User: What surface does this minibinder cover on its target, interleukin-18 from Oryzias?

Target: METSVLNFVGTCEDSFLFEEAPSGMEEDAFRISNCNLSNCWIQSKEQKFLILRDSGSLDVQDLNLEERQQSECRFNIQYYLNTNRETTRKRPVILYALKNDQKVAVCCHDEQKICSQAMDLPKNIDEANHKALFYRTKVSTNLYMFESSVYRSCFLAFEPLEKDSCFYKLVLRHKLEDEPDEPCQVIVSQV

Starting binder: GMYLITPEEMLKIIKEIKNSDLRKKNGVTIEELEELEKAVKKDPKEAADILENQFQQLVVPKLN

Predicted complex (target, then binder):
């Protein structure tokens, strides 16, 4: 059976709008989608918020209602298309914030450390080699897991800076199949 | 390209996925497809939430 791979974009009145990737895209390639999720908060279940400091540091802290309205905690999620693979429940994405009109992406520095990197978002990504690319899966409403595309089985997580610390950071956490998902779950909600 | 799919067309697509090898290609259960189907019949906003959150990509019969 001849098939198409469609990516959901949104609705128009009662109808559903989909984006099809162009025919002949290379297997294992990701192409930037025309769609994104704008102006969201990224937080732990304990209401610790991800923020991008002017310095470029990705910090995690409690925010009151006024602080939540500040641009430091406003992130965007750029979607990518995958046309040559079987459909998965995982959506390729890059998470980024804006600093002085520059996109600053959340990136995997290594198997444990997350950093930020100023960049233009790539129009095409080779599956094997982009440290800003994550596979997003949904757990429930506003609750997601973000697996590193480079460091597989490692997920974004909010963890204490040190054992028993009350201060948190965003890290990559290695998750075995038989371990609970909860430590690797992240809340994404639109402002 | 971009495709605008009506609720009626979406229901036909869901049914075809359920009754073919496309379900395996989509990696979805019949229950998940029936939840989407119910939402499409009831409220396009509910269906959109399901599509955004559970069916970000769909392998469907060739659209012409």
């Amino acid at each position: 059976m001849e098939t198409s791979v469609l990516n959901f974009v949104g609705t128009c009145e009662d109808s559903f709008l989909f984006e099809e990737a162009p025919s002949g895209m290379e297997e294992d390639a990701f192409r930037i989608s025309n769609c994104n999720l704008s102006n969201c908060w990224i937080q732990s279940k304990e209401q610790k918020f991800l923020i991008l400091r002017d310095s470029g540091s990705l910090d995690v802290q409690d925010l009151n209602l006024e602080e939540r309205q500040q641009s430091e905690c406003r992130f965007n999620i750029q979607y990518y298309l995958n046309t040559n693979r079987e459909t998965t429940r995982k959506r390729p994405v890059i998470l980024y914030a804006l600093k002085n009109d520059q996109k600053v992406a959340v990136c995997c520095h290594d198997e444990q450390k997350i950093c930020s990197q100023a960049m233009d978002l790539p129009k095409n990504i080779d599956e094997a080699n982009h440290k800003a690319l994550f596979y997003r899966t949904k757990v429930s409403t506003n609750l997601y897991m973000f697996e590193s595309s480079v460091y597989r089985s490692c997920f974004l997580a909010f963890e204490p800076l040190e054992k028993d610390s009350c201060f948190y950071k965003l890290v990559l956490r290695h998750k075995l199949e038989d371990e609970p998902d909860e430590p690797c779950q992240v809340i994404v909600s639109q402002v | 390209g971009m495709y605008l799919i009506t609720p009626e067309e979406m229901l036909k697509i869901i049914k075809e996925i359920k009754n073919s090898d496309l379900r395996k290609k989509n990696g979805v259960t019949i229950e998940e497809l029936e939840e989407l189907e119910k939402a499409v019949k009831k409220d396009p906003k509910e269906a959109a939430d399901i599509l955004e959150n559970q069916f970000q990509q769909l392998v469907v019969p060739k659209l012409n």

Advisor: It pairs with the target's strands around Leu6 and Phe16, covers Phe8 and Phe18, and reaches Arg89, Arg136 and Lys138. No binder here has been made or tested; structures and outcomes alike are computed.

User: I'll spell out binder swaps and abbreviate the target residues they touch. Would isoleucine 5 to phenylalanine, with lysine 25 to phenylalanine, be a gain or a loss? The isoleucine pairs with Phe16 and touches Phe18; the lysine grazes Thr87.

Advisor: Neither is predicted, so the start remains the working design. The ring at 5 keeps both contacts and adds Leu6, while the other only brushes the target.

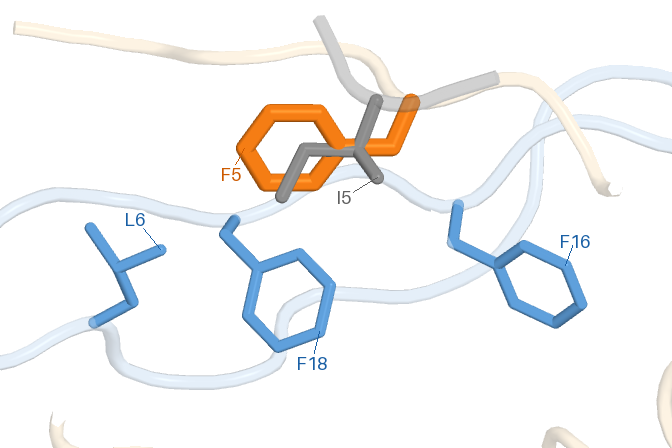
Isoleucine 5 to phenylalanine near Leu6, Phe16 and Phe18, with the old side chain gray, the new orange and target residues blue. Throughout, dashed lines are the polar contacts of just the one model drawn; the description keeps to bonds found in a majority of the models.

User: Rate proline 61 to leucine. The proline rests against Met1.

Advisor: Most likely neutral. Leucine only skims Glu2, Thr3 and Ser4, suggesting little depends on this contact.

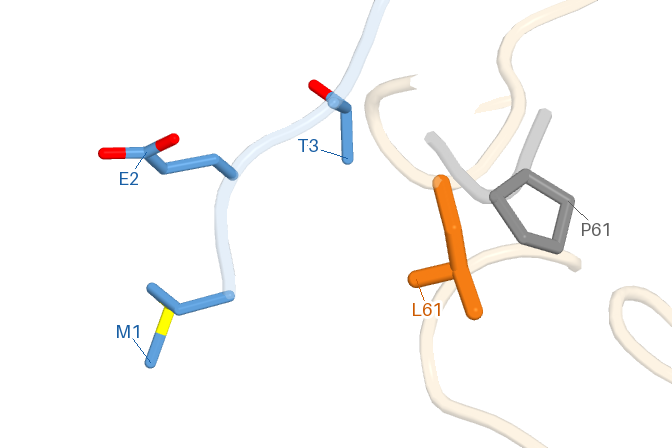
Proline 61 to leucine, with target Met1, Glu2 and Thr3.

User: Any benefit from proline 44 to leucine, glutamine 56 to arginine, valine 59 to proline and proline 61 to phenylalanine? Respectively, they touch Asp14, Phe8 and Arg91, Thr3, and Met1.

Advisor: No predicted benefit or harm. Leucine adds Thr11 and Phe16, but arginine brings positive charge near Arg91, perhaps offsetting that.

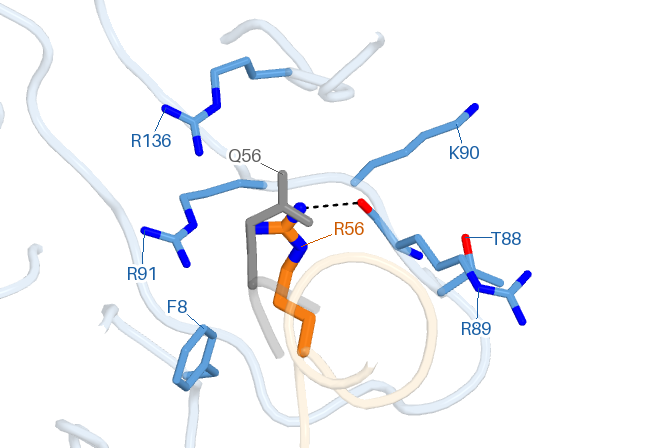
Glutamine 56 to arginine, with target Phe8, Lys90 and Arg91.

User: True or false: glutamate 32 to aspartate, glutamate 52 to alanine and valine 60 to isoleucine would favor binding. The glutamates form salt bridges with Arg89 and Arg136 respectively; valine touches Ser4 and Leu6.

Advisor: False; modelled binding is about unchanged. Aspartate keeps its bridge. Alanine cannot, but a new one from the binder's Glu35 to Lys138 may compensate.

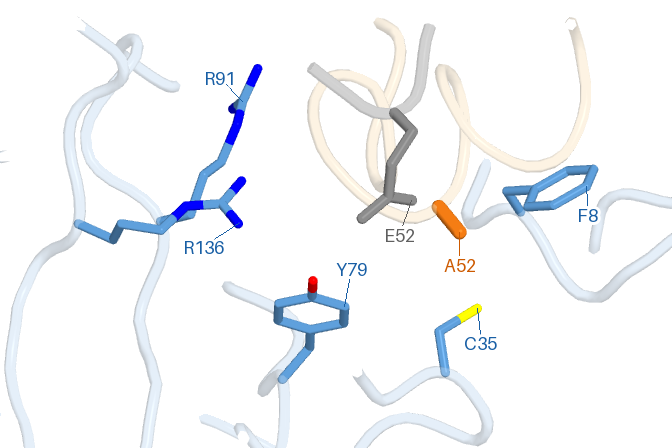
Glutamate 52 to alanine, with target Phe8, Cys35 and Arg136.

User: Would leucine 4 to methionine and leucine 63 to lysine be worth keeping? The first touches Ser15 and Leu17, the second Leu6.

Advisor: Not especially; predicted binding hardly moves. Methionine trades Leu17 for Cys12, and lysine finds no lasting partner.

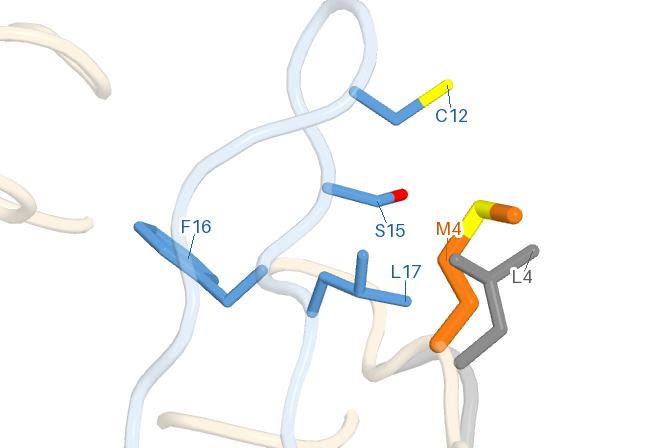
Leucine 4 to methionine, with target Cys12, Ser15 and Leu17.

User: Tell me whether affinity rises or falls with leucine 4 to proline, isoleucine 5 to leucine, proline 44 to isoleucine and glutamine 56 to glycine. They currently meet Ser15 and Leu17, Phe16 and Phe18, Asp14, and Phe8 and Arg91.

Advisor: Neither, by prediction. Positions 5 and 56 keep their backbone hydrogen bonds to Phe16 and Phe8, which may be why the swaps are tolerated.

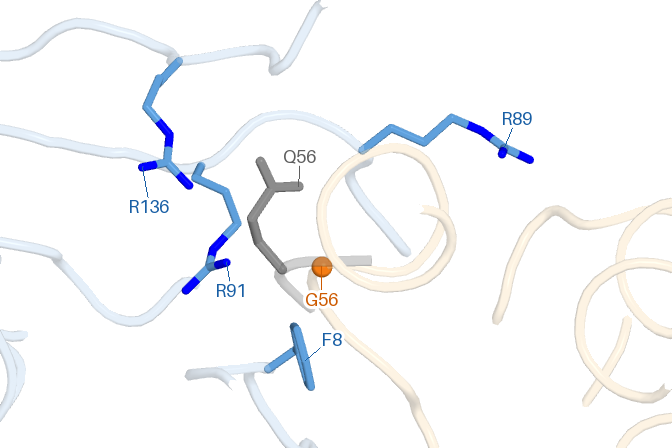
Glutamine 56 to glycine, with target Phe8 and Arg91.

User: Gain or loss from alanine 48 to valine, leucine 51 to glutamate and leucine 58 to glutamine? Between them they cover Phe8, Phe16 and Phe18.

Advisor: A predicted loss, and the binder cannot be placed reliably. Polar groups probably suit this aromatic patch poorly, though no single swap can be blamed.

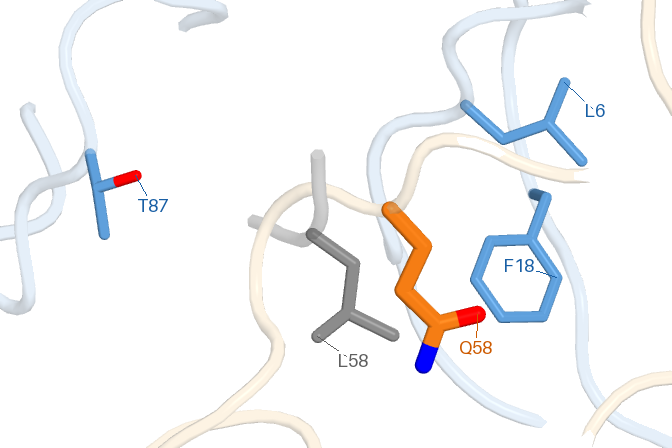
Leucine 58 to glutamine, with target Leu6 and Phe18.

User: Rate methionine 2 to isoleucine, threonine 6 to serine, asparagine 53 to glutamine and glutamine 56 to serine. Methionine touches Leu17 and Glu19, threonine grazes Ser15 and Phe16, asparagine meets Lys138, and glutamine Phe8 and Arg91.

Advisor: Most likely beneficial; this mutant becomes the working design. The longer glutamine reaches Val139's backbone, and serine 56 adds hydrogen bonds with Thr88 and Arg91. A small polar residue may let that target loop approach, but credit belongs to the set.

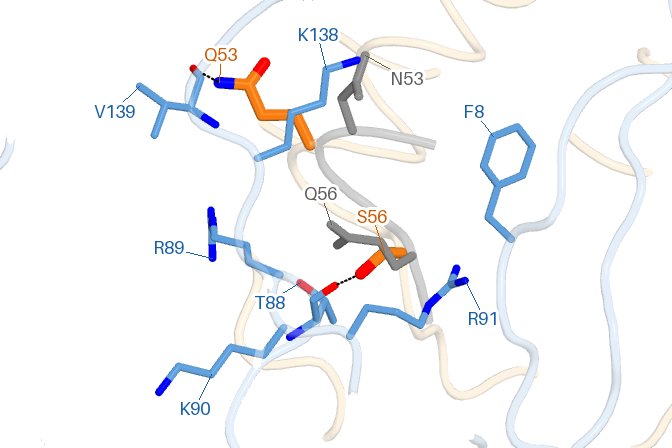
Glutamine 56 to serine and asparagine 53 to glutamine, with target Thr88, Arg91, Lys138 and Val139.

User: Any benefit from leucine 4 to lysine with glutamine 54 to histidine? Leucine touches Ser15 and Leu17; glutamine skims Thr88 and Arg89.

Advisor: Yes, a predicted benefit, and both carry forward. Lysine's long chain keeps those contacts and adds Cys12, while histidine hydrogen-bonds to Arg89. Either could be responsible.

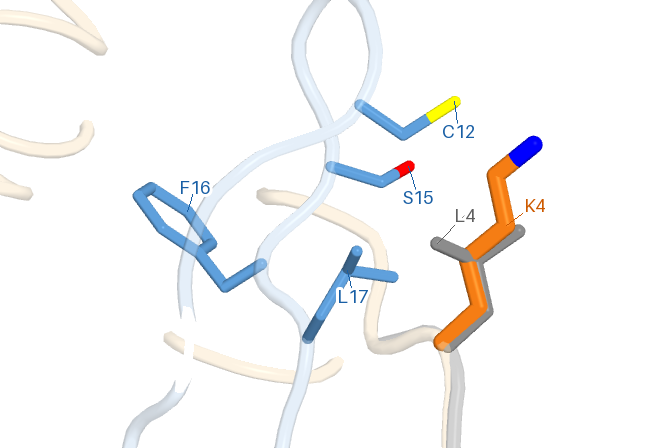
Leucine 4 to lysine, with target Cys12, Ser15 and Leu17.

User: True or false: asparagine 26 to serine would favor binding. That residue now has a backbone-mediated hydrogen bond with Thr88.

Advisor: True in the model, so it joins the working design. Serine only brushes Thr88, while the binder's Lys25 gains a hydrogen bond with Arg85. The contacts offer no clear explanation.

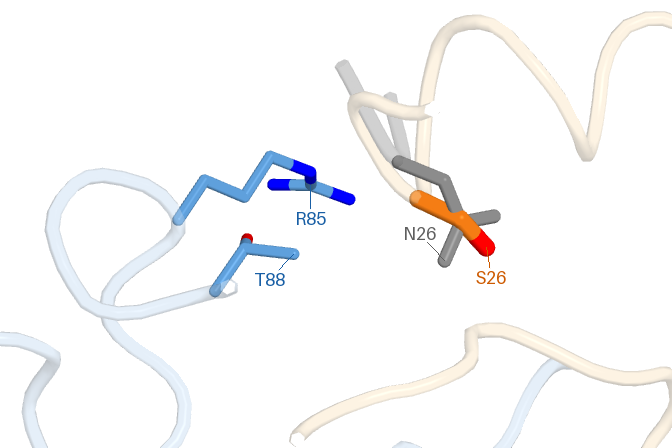
Asparagine 26 to serine, with target Arg85 and Thr88.

User: Would glutamate 52 to alanine alone be worth keeping? The glutamate now bridges to Arg136 and Lys138, hydrogen-bonds to Tyr144 and touches Phe8.

Advisor: No, predicted binding falls sharply. Alanine touches Phe8, Cys35 and Tyr79 but cannot pair with charges. It was tolerated earlier, perhaps because the glutamate then had fewer partners or the accompanying swaps compensated.

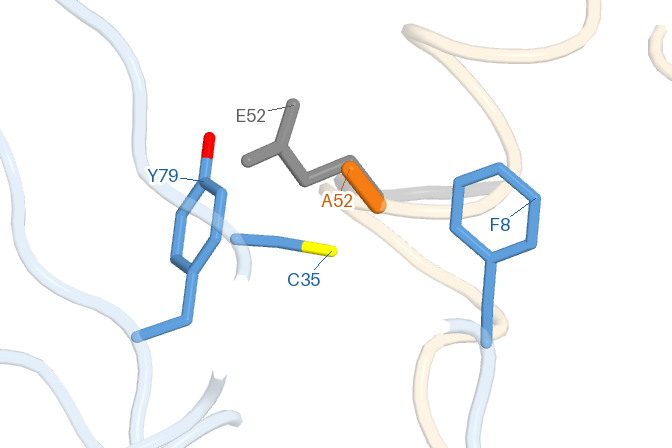
Glutamate 52 to alanine, with the old binder laid onto the new pose beside target Phe8, Cys35 and Tyr79.

User: Does affinity rise or fall with leucine 63 to methionine, at the Leu6 contact?

Advisor: Neither, as computed. Methionine loses steady contact, as lysine did, so this tail position seems dispensable.

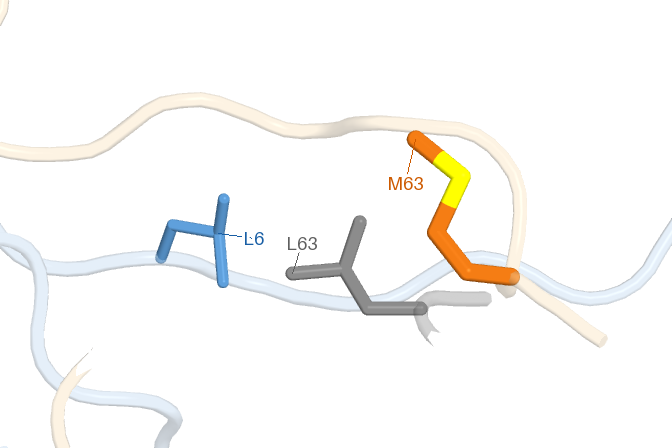
Leucine 63 to methionine, with target Leu6.

User: Gain or loss from lysine 25 to arginine, glutamine 57 to glycine and lysine 62 to glutamate? They hydrogen-bond with Arg85, Asn82 and Glu2 respectively, and glutamine also touches Val5 and Thr88.

Advisor: A large predicted loss. Glycine gives up the Asn82 bonds, glutamate puts negative charge beside Glu2, and the binder's Glu32 loses its bridge to Arg89. Any of these may contribute.

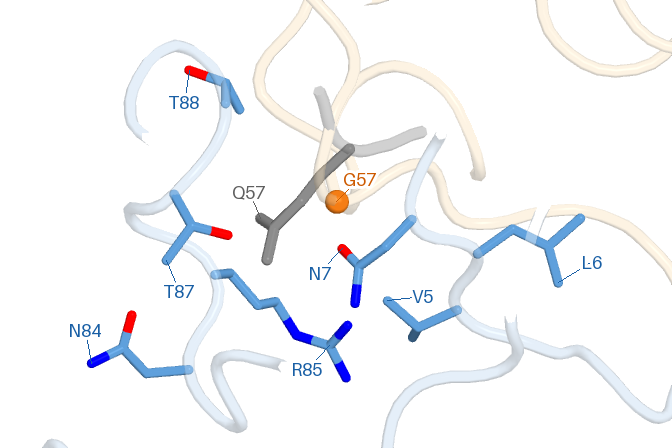
Glutamine 57 to glycine, with target Val5, Asn7 and Thr88.

User: Rate isoleucine 5 to proline, glutamine 53 to asparagine and serine 56 to asparagine. Their hydrogen bonds go to Phe16, to Val139, and to Phe8, Thr88 and Arg91.

Advisor: Most likely very harmful. Proline has no backbone NH and loses the Phe16 pairing, asparagine 53 falls short of Val139, and position 56 loses its bond with Arg91. Their shares cannot be separated.

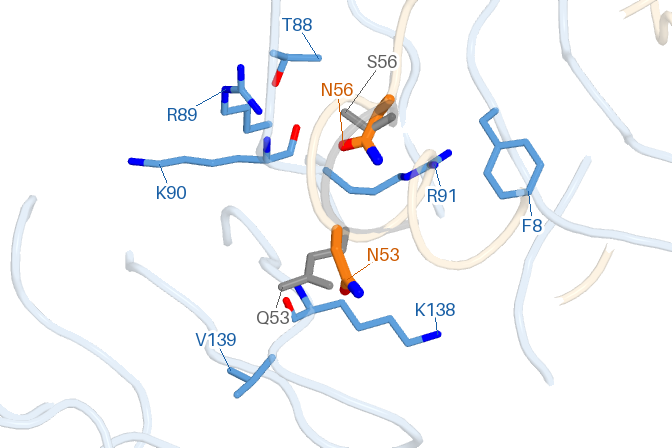
Serine 56 to asparagine and glutamine 53 to asparagine, with target Thr88, Arg91, Lys138 and Val139.

User: Any benefit from proline 44 to alanine, beside Asp14?

Advisor: None predicted, and no harm. Alanine still touches Asp14. With leucine and isoleucine also tolerated, this position looks permissive.

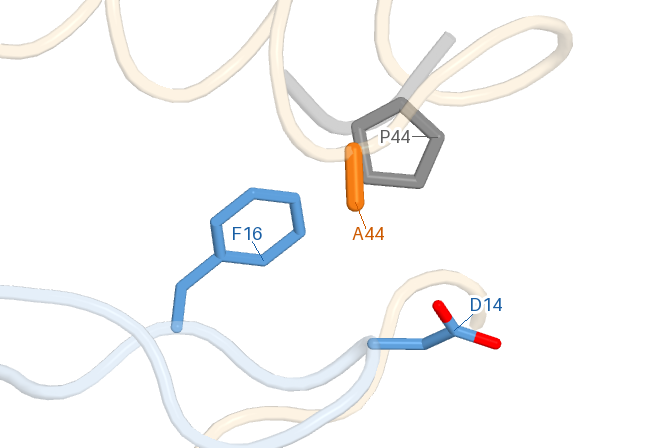
Proline 44 to alanine, with target Asp14 and Phe16.

User: True or false: leucine 58 to tyrosine would favor binding. Leucine pairs with Leu6's backbone and lies against Phe18.

Advisor: False; predicted binding drops steeply. Tyrosine keeps both contacts, but hydrogen bonds elsewhere with Arg85, Arg89 and Tyr144 disappear. Its bulk or hydroxyl may fit poorly and shift the binder.

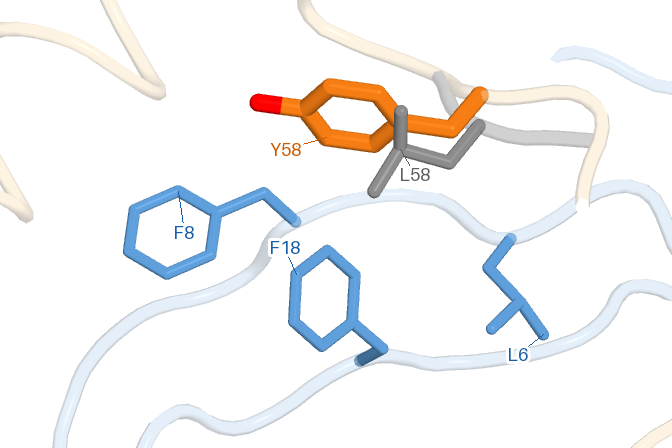
Leucine 58 to tyrosine, with target Leu6, Phe8 and Phe18.

User: Would threonine 29 to aspartate, aspartate 49 to glutamate and proline 61 to histidine be worth keeping? Threonine has no lasting contact, aspartate bonds with Lys138 and Thr141, and proline touches Met1.

Advisor: Yes, predicted binding improves, and all are kept. Glutamate retains both bonds and lies against Thr141, histidine stays by Met1, and position 29 remains unengaged. Such small contact changes leave the cause uncertain.

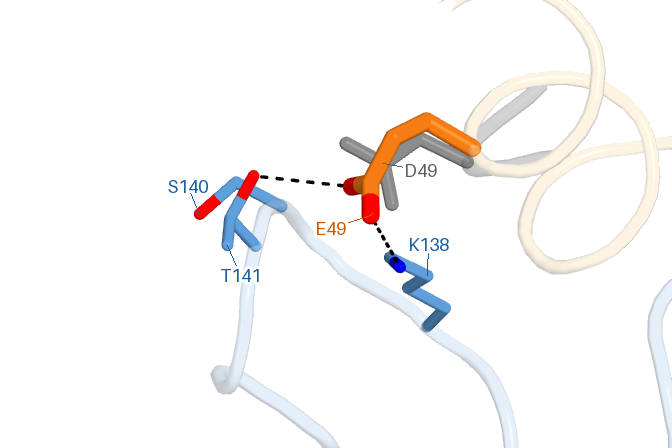
Aspartate 49 to glutamate, with target Lys138, Ser140 and Thr141.

User: Which design is best overall?

Advisor: That last mutant, predicted to bind far better than the start, with a confidently modelled interface.

Final binder: GIYKISPEEMLKIIKEIKNSDLRKKSGVDIEELEELEKAVKKDPKEAAEILEQHFSQLVVHKLN

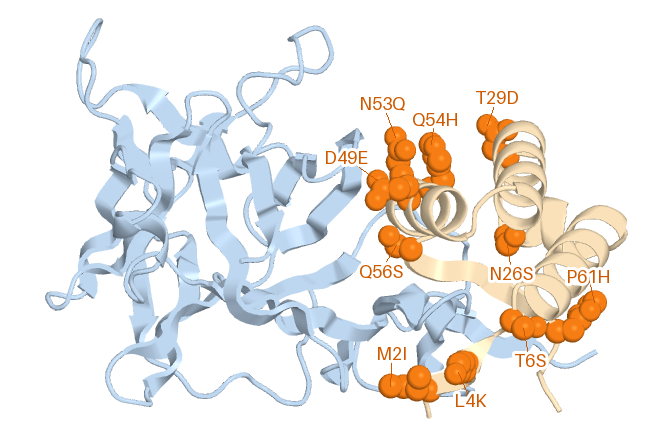
The final complex, target pale blue and binder pale orange, with side chains that differ from the start as orange spheres.

User: What does this target want from a binder?

Advisor: The predictions favor binder strands whose backbones pair with the target's, through positions 3 and 5 on one side and 56, 58 and 60 on the other. Between them, the binder's Ile5, Met10, Leu51 and Leu58 give the target's phenylalanines a nonpolar cover.

Around that core, they favor acidic residues at binder positions 49 and 52, facing target Arg136 and Lys138, and at 32, facing Arg89. Hydrogen bonding by the binder's Gln53, His54, Ser56 and Gln57 also looks useful, though these were only changed in groups. Serine is favored over asparagine at 26, while 44 and 63 tolerate variety.

The clearest things to avoid are tyrosine at 58 and losing Glu52 once its network has formed. Grouped swaps also caution against polar residues at 51 and 58, proline at 5, glycine at 57 and negative charge beside the target's Glu2.